Scientist: The target is a bacterial dTDP-4-dehydrorhamnose 3,5-epimerase, with this sequence: MKFEELSLSGAYLIHFDPFQDHRGSFSRIFCQEAFKREGLEHHFSQVNISFNKSKNTLRGLHFQISPYEEVKLISCTKGSVFDVIVDLRKDSKTYGKWQSVELSQKCSQALYVPKNFAHGFKTREDESELLYLISSPYIQNAAAGIYWRDPTLKIEWPDGPPILSSRDSELPKFTEVF

The starting design is a 74-residue minibinder: GLAEVERQFEEVLAGLRRERDKMTAQQPASIRFYAKKFREQAKKGEEAARAVLEVLLPFAKVHFPDVYEAYMRR

The predicted pose of the binder on its target:
Amino acid sequence: MKFEELSLSGAYLIHFDPFQDHRGSFSRIFCQEAFKREGLEHHFSQVNISFNKSKNTLRGLHFQISPYEEVKLISCTKGSVFDVIVDLRKDSKTYGKWQSVELSQKCSQALYVPKNFAHGFKTREDESELLYLISSPYIQNAAAGIYWRDPTLKIEWPDGPPILSSRDSELPKFTEVF
Amino acid sequence: GLAEVERQFEEVLAGLRRERDKMTAQQPASIRFYAKKFREQAKKGEEAARAVLEVLLPFAKVHFPDVYEAYMRR
């Protein structure tokens, strides 16, 4: 298990090494001891699956307000997604910057998103599925977000009309929150 | 009733705002978020409004415990 820090400080791309044989593969996506040794969050209270029926499904950008900040460990178990993180830490050198990662069933990678980042994705294939480990429970009244096509962030989403929830289509602009 | 929840929320909020000079970079945005959320949920009635107070109180407890303790003594 190999930890690669991304350009947005504190976010990591984690490379896992599946054991493969003629029956298929076995993948360790999370190891508490390895994460602890790297100084990363290693207590995750929820494990969630996001199944997305259609290509171009877009969810985000999401985060939770203090004290319910989330650390997320995200892997793609089926299909592929364009995954986006945004640094929301006002004292960070990369405040307001975004970065994307392609996550897929085949990539043998997981994305570690630290606290005070916004997160979202757009699916590249029908029936794409993400597995989340999350360090905080969902708290509806602390759940917040930023509009996916925010004019300040200028995220370069893949082409194709997105499929959004009503909630995500109505999220505030970055400058309205920060 | 709703009026009582509103008074409780505004009391905690006022306490937090008096601590502005001690806040870290993220805390002012969180306070604005909770104030906006409360106004939205209060339109739905007492239960929804109280649910927002129940998330503001942990924020106060973690970041400004003197404000939290002053509220809890009342």

How does it sit on the target?

Colleague: It uses a loop and two helices. In the binder's loop, A25 rests against target K90, and Q26 hydrogen-bonds to the backbone of target L88. On helix 2, F33 lies against target I65, N141, A142 and A144, with binder Y34 and K37 alongside. Helix 3 covers target S66, P67 and Y68. All structures and outcomes here are computed predictions, plausible but unconfirmed by measurement.

Scientist: The first round changes the binder from V to I at position 55 and H to N at position 63. V55 packs against target Y68 and N141, and H63 hydrogen-bonds to target S66. How does predicted affinity change?

Colleague: It falls sharply, so the starting design remains our baseline, the best so far. N63 keeps the hydrogen bond, while I55 touches target Y68 and I139 instead of Y68 and N141. The packing may fit less well, but either mutation could be responsible.

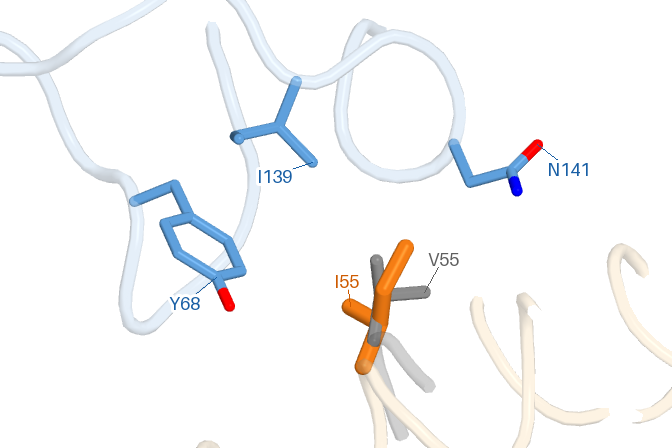
V to I at position 55, with the old side chain gray, the new one orange, and target Y68, I139 and N141 blue. Dashes in these pictures mark polar contacts in a single prediction; the text goes by what most predictions agree on, which may be fewer bonds.

Scientist: Next come Y to W at position 34 and A to S at position 51. Y34 packs against target I65 and hydrogen-bonds to the S66 backbone, while A51 grazes target N141. Is predicted binding up, down or flat?

Colleague: Far down, and the binder can't be placed reliably. Tryptophan is larger and lacks tyrosine's hydroxyl, which may matter, though the serine could contribute too.

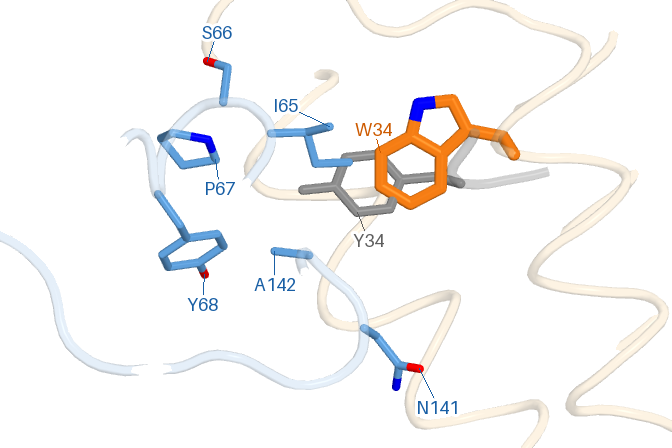
Y to W at position 34, near target I65, S66 and A142.

Scientist: Take K to R at position 37, where the lysine lies against target N141. Should I expect that to leave binding intact, or change it?

Colleague: Expect a change for the better, and this becomes the baseline. R37 still meets N141 and adds hydrogen bonds to the backbone of target Q140 and A143. Its broad guanidinium group probably bridges backbone oxygens that lysine cannot. Binder V55 also gains contact with target I139, and binder F59 with target P67.

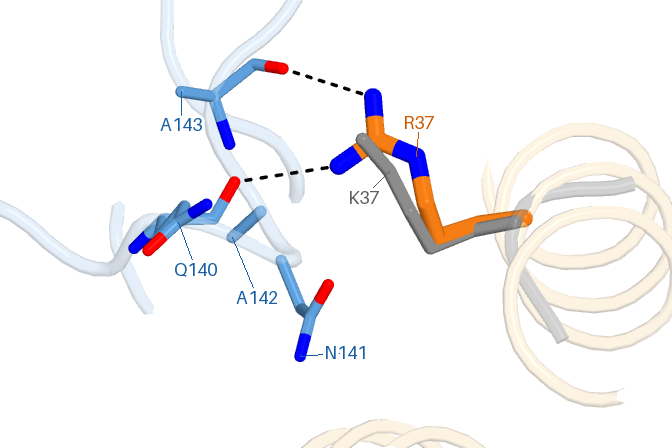
K to R at position 37, beside target Q140, N141, A142 and A143.

Scientist: If you tried R to V at position 37, replacing the arginine that makes those backbone bonds, what would you anticipate?

Colleague: A steep decline in predicted binding, so arginine stays. V37 touches target N141, but its short, nonpolar side chain cannot hydrogen-bond, which likely explains the loss. Elsewhere, binder Q26 loses a bond to the target K90 backbone, while binder R32 gains one to the target V177 backbone.

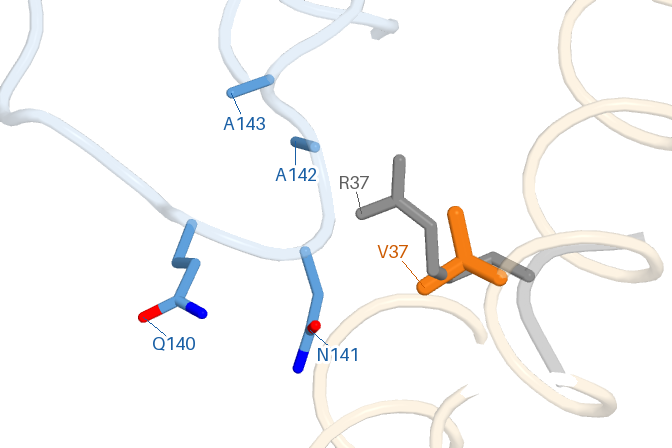
R to V at position 37, with target Q140 through A143.

Scientist: Baseline Q26 hydrogen-bonds to the backbone of target L88 and K90, and P58 brushes target P67 and Y68. Is binding impaired by Q to N at position 26 with P to A at position 58?

Colleague: Yes, the prediction is that it's badly impaired. No dependable arrangement emerges, and this round alone can't separate the shorter amide from the missing proline.

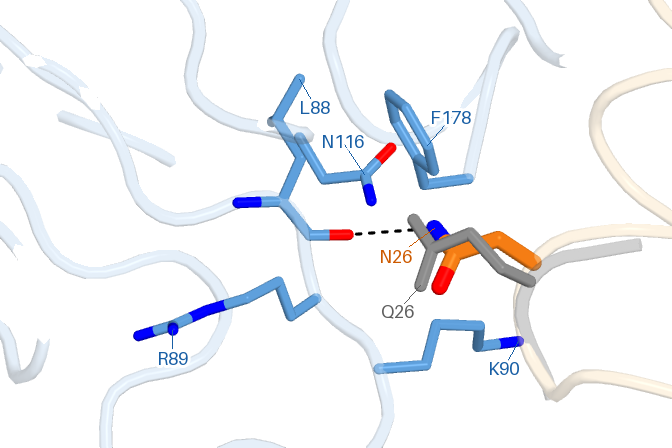
Q to N at position 26, near target L88, R89 and K90.

Scientist: What is the expected affinity change for A to Y at position 51? The alanine only just reaches target N141.

Colleague: A large decrease, with the binder's placement uncertain. There may be too little room here for an aromatic ring.

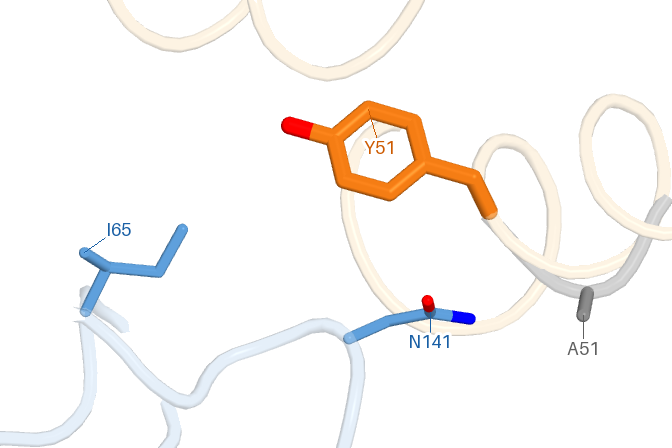
A to Y at position 51, with target I65 and N141.

Scientist: Describe the change in predicted affinity from P to A at position 58 alone, where proline lightly touches target P67 and Y68.

Colleague: It falls a long way, and no clear binding mode remains. Such light contacts don't explain that. Proline's constraint on the backbone may matter in this particular sequence.

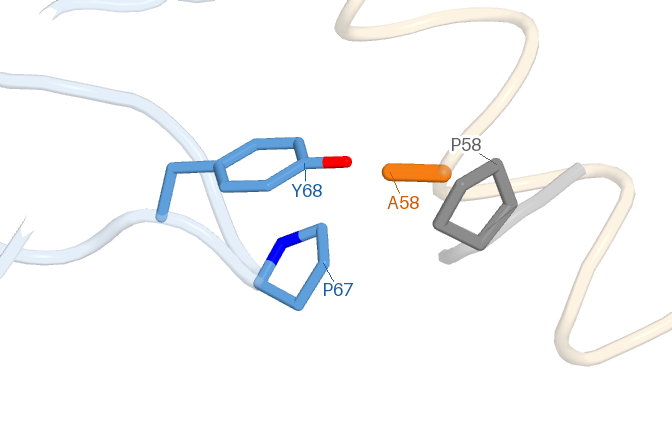
P to A at position 58, with the variant laid onto the earlier design's pose beside target P67 and Y68.

Scientist: Now S to L at position 30 and F to D at position 59. S30 skims target I65 and S66, and F59 packs against target S66 and P67. Up, down or flat?

Colleague: Predicted binding is far down, without a trustworthy pose. Leucine may crowd the target loop, and aspartate puts a charge where a ring was packing. Either could be costly.

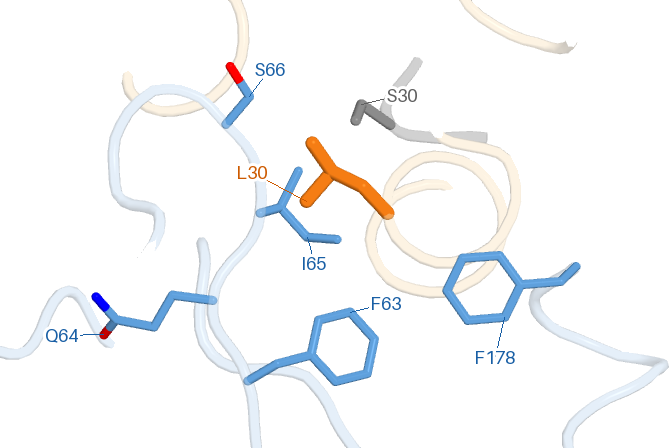
S to L at position 30, with the variant overlaid on the earlier design's pose near target Q64, I65 and S66.

Scientist: Consider Q to Y at position 26 with Y to V at position 34. Q26 bonds to the target backbone at L88 and K90. Y34 does so at S66 and leans on target I65 and A142. Should I expect binding to stay intact?

Colleague: Expect it to change, much for the worse. The complex is too uncertain to read contacts from, but replacing both backbone-binding side chains plausibly removes anchors.

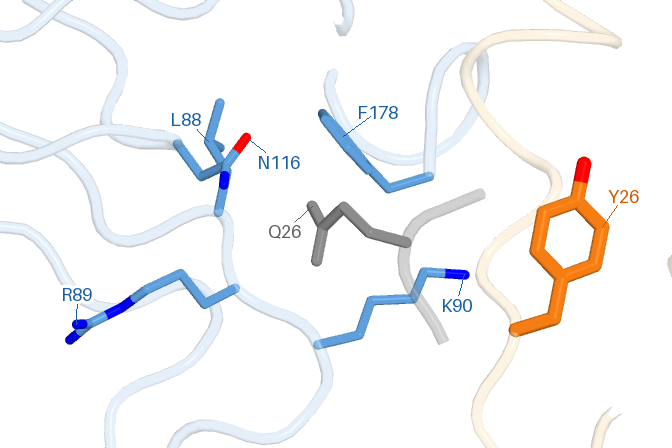
Q to Y at position 26, with the variant placed on the earlier design's pose near target L88, K90 and F178.

Scientist: A25 now grazes target K90 and D91, and F59 rests on target S66 and P67. What would you anticipate from A to L at position 25 with F to Y at position 59?

Colleague: A large predicted decline. L25 brushes target S66 instead, and Y59 keeps only P67. Binder Q26 loses its bond to target K90, and binder A29 its contact with target F178, although the V55 backbone gains a bond to target Y68. Leucine may displace the binder's loop, but its effect isn't isolated.

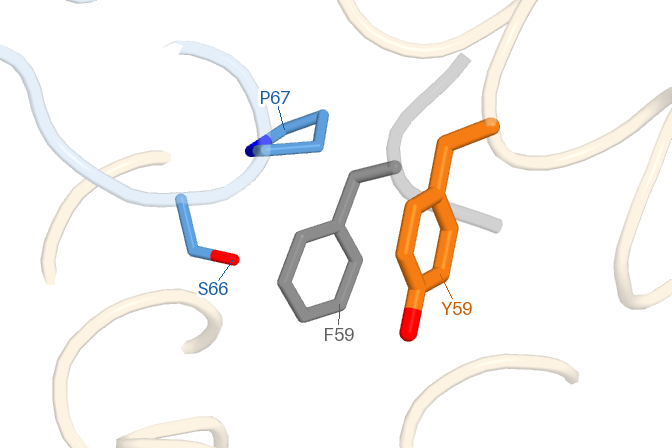
F to Y at position 59, beside target S66 and P67.

Scientist: Is binding impaired by A to V at position 51 with V to D at position 52? Both old residues have only glancing contact with target N141.

Colleague: Yes, severely in the prediction, which leaves the docking unresolved. Extra bulk at 51 would fit the tyrosine result, though a new charge at 52 could also be to blame.

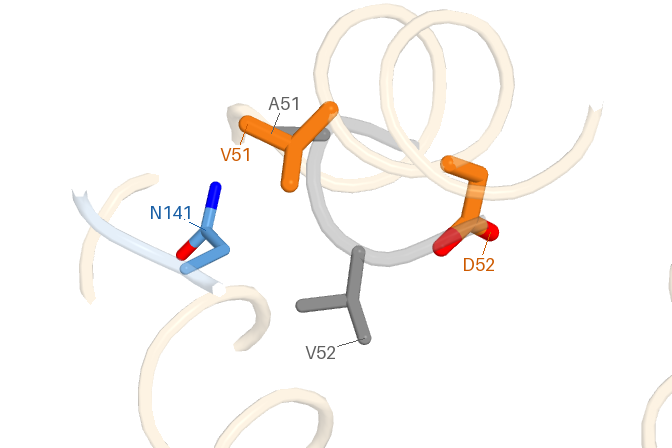
A to V at position 51 and V to D at position 52, with target N141.

Scientist: What is the expected affinity change for Q to A at position 26 with V to A at position 55? Q26 holds the target L88 and K90 backbone, and V55 sits against target Y68, I139 and N141.

Colleague: A large decrease. A26 makes no lasting contact, and A55 trades its packing for a hydrogen bond from its own backbone to target Y68. Other packing shifts, with gains at binder V52 and P58 and losses at A29 and Y34. Trimming both side chains probably gives up too much.

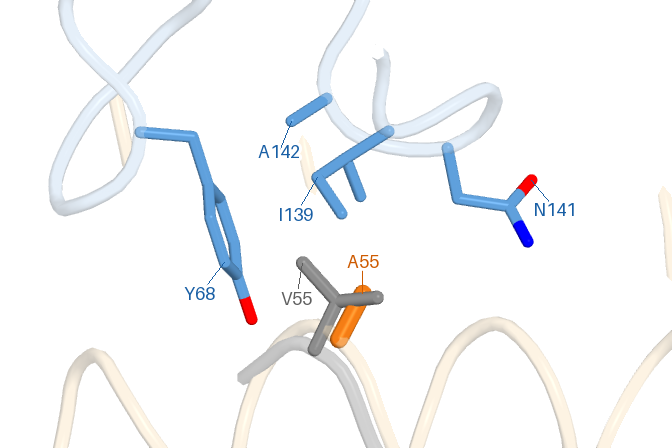
V to A at position 55, among target Y68, I139, N141 and A142.

Scientist: This round has A to G at position 25 and Q to N at position 26. A25 skims target K90 and D91, and Q26 bonds to the L88 and K90 backbone. Describe the change in predicted affinity.

Colleague: It rises, and both mutations join R37 in the baseline. The new residues keep the same contacts. Binder R32 no longer sits close to the like charge of target K90, while binder F59 loses target P67. Glycine may let the loop adjust to the shorter amide, and reduced repulsion may help, but neither mutation can be credited alone.

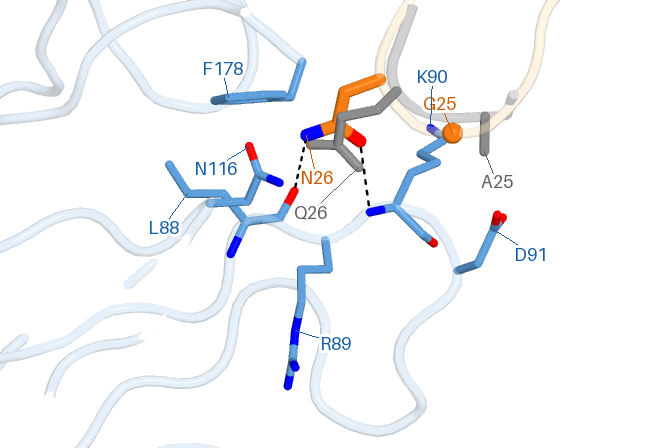
A to G at position 25 and Q to N at position 26, near target L88, K90 and D91.

Scientist: On this baseline, P58 packs against target Y68. Is predicted binding up, down or flat after P to A at position 58?

Colleague: Far down, with no settled placement. This sequence, too, seems to rely on proline's packing or its effect on helix shape.

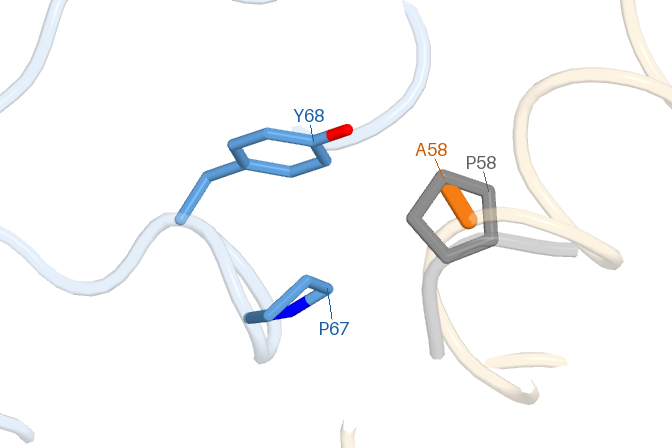
P to A at position 58, with the variant superposed on the earlier design's pose by target P67 and Y68.

Scientist: R37 bonds to the backbone of target Q140 and A143 and lies against N141. Should I expect R to Y at position 37 to leave binding intact?

Colleague: No, expect it to get much worse, with no reliable bound structure. Tyrosine, like valine, probably cannot reproduce arginine's spread of hydrogen-bond donors.

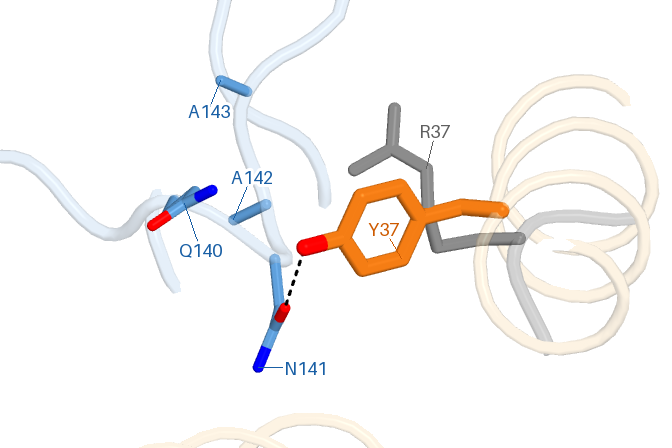
R to Y at position 37, alongside target Q140 through A143.

Scientist: What would you anticipate from G to Y at position 25 with P to Y at position 58? G25 brushes target K90 and D91, and P58 rests on target Y68.

Colleague: A major decline in predicted binding, and the binder sits differently. Y25 packs against target S66, while Y58 finds no consistent partner. The original arrangement may lack room for one or both rings.

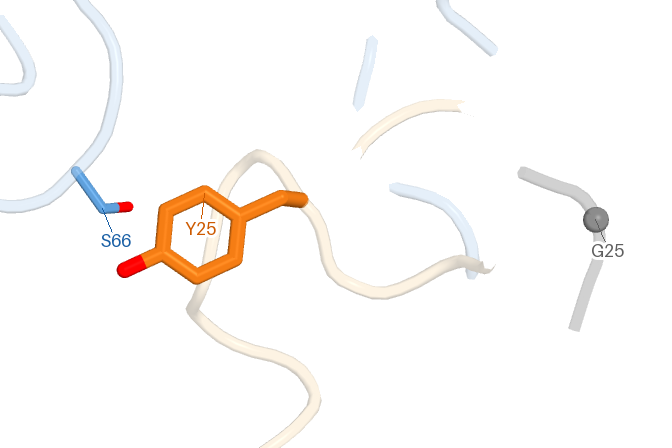
G to Y at position 25, with the old binder laid onto the new pose near target S66.

Scientist: Is binding impaired by I to V at position 31 with P to A at position 58? I31 has no persistent target contact, and P58 touches target Y68.

Colleague: Not at all; it's predicted to be enhanced, and both enter the baseline. A58 packs against target P67 and Y68, while V31 still has no lasting contact. Binder Y34 and R37 gain bonds to the target backbone at I65 and N141 respectively, though binder A29 loses target F178. Alanine alone did poorly on the same baseline, so V31 makes the difference, perhaps by altering how the helices settle. Its effect without A58 is unknown.

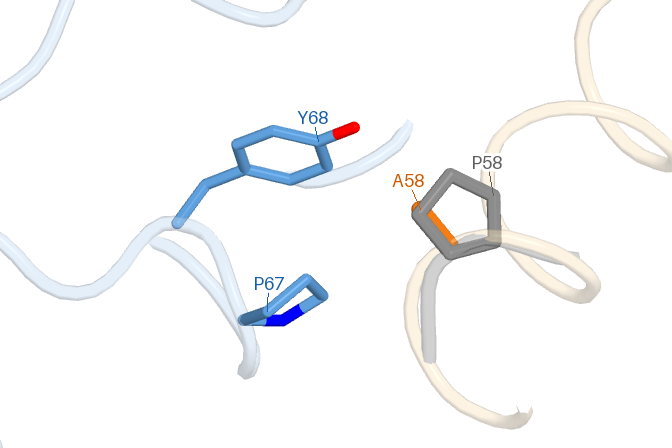
P to A at position 58, next to target P67 and Y68.

Scientist: Y34 now bonds to the backbone of target I65 and S66 and packs against I65 and A142. What is the expected affinity change for Y to L at position 34?

Colleague: A decrease, so tyrosine stays. L34 keeps only the I65 packing, and binder R37 loses its bond to target N141. New contacts from binder A29, S30 and R32 apparently don't make up for the missing hydroxyl and ring.

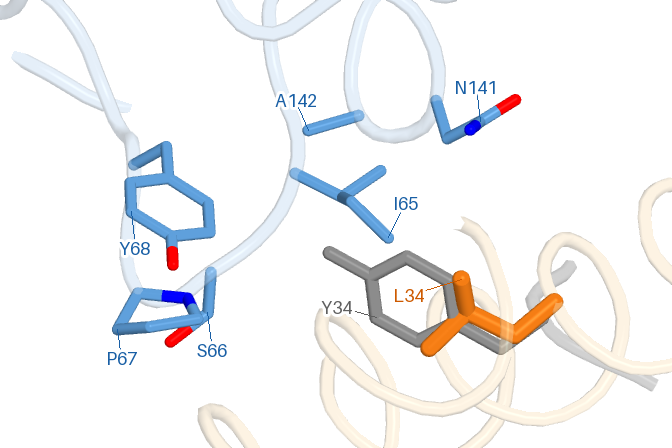
Y to L at position 34, near target I65, S66 and A142.

Scientist: Which design comes out best overall?

Colleague: The one carrying G25, N26, V31, R37 and A58: GLAEVERQFEEVLAGLRRERDKMTGNQPASVRFYAKRFREQAKKGEEAARAVLEVLLAFAKVHFPDVYEAYMRR

It is predicted to bind far better than the start, with a confidently modelled interface.

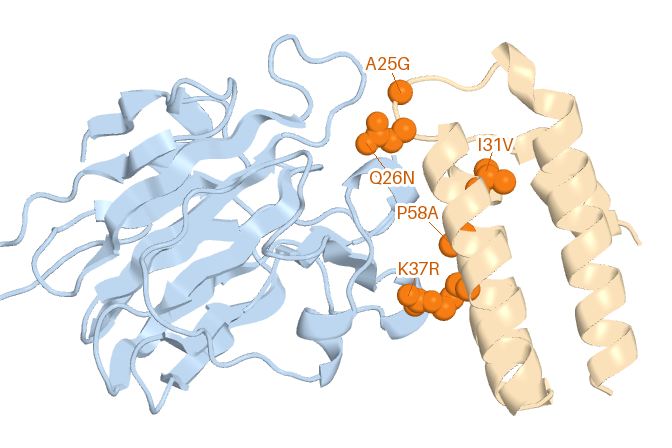
The whole final complex, with the target pale blue, the binder pale orange, and side chains that differ from the start as orange spheres.

Scientist: So what does this target want from a binder?

Colleague: The predictions favor side chains that hydrogen-bond to its exposed backbone. That means arginine at binder position 37 for target Q140, N141 and A143, tyrosine at 34 for target I65 and S66, and an amide at 26 for target L88 and K90, with asparagine favored alongside glycine at 25.

Around those anchors, binder F33 covers target I65, A142 and A144, though it is never varied. Binder V52, V55, A58, F59 and V62 form a nonpolar face against target S66, P67, Y68 and N141, and binder H63 bonds to S66. Alanine at 58 is favored only with valine at 31; otherwise proline fares better.

The predictions argue against losing R37 or Y34 and against a large ring at 51. Less certainly, because those mutations come in pairs, they also disfavor bulk at 25 or 30, resizing V55, and aspartate at 52 or 59.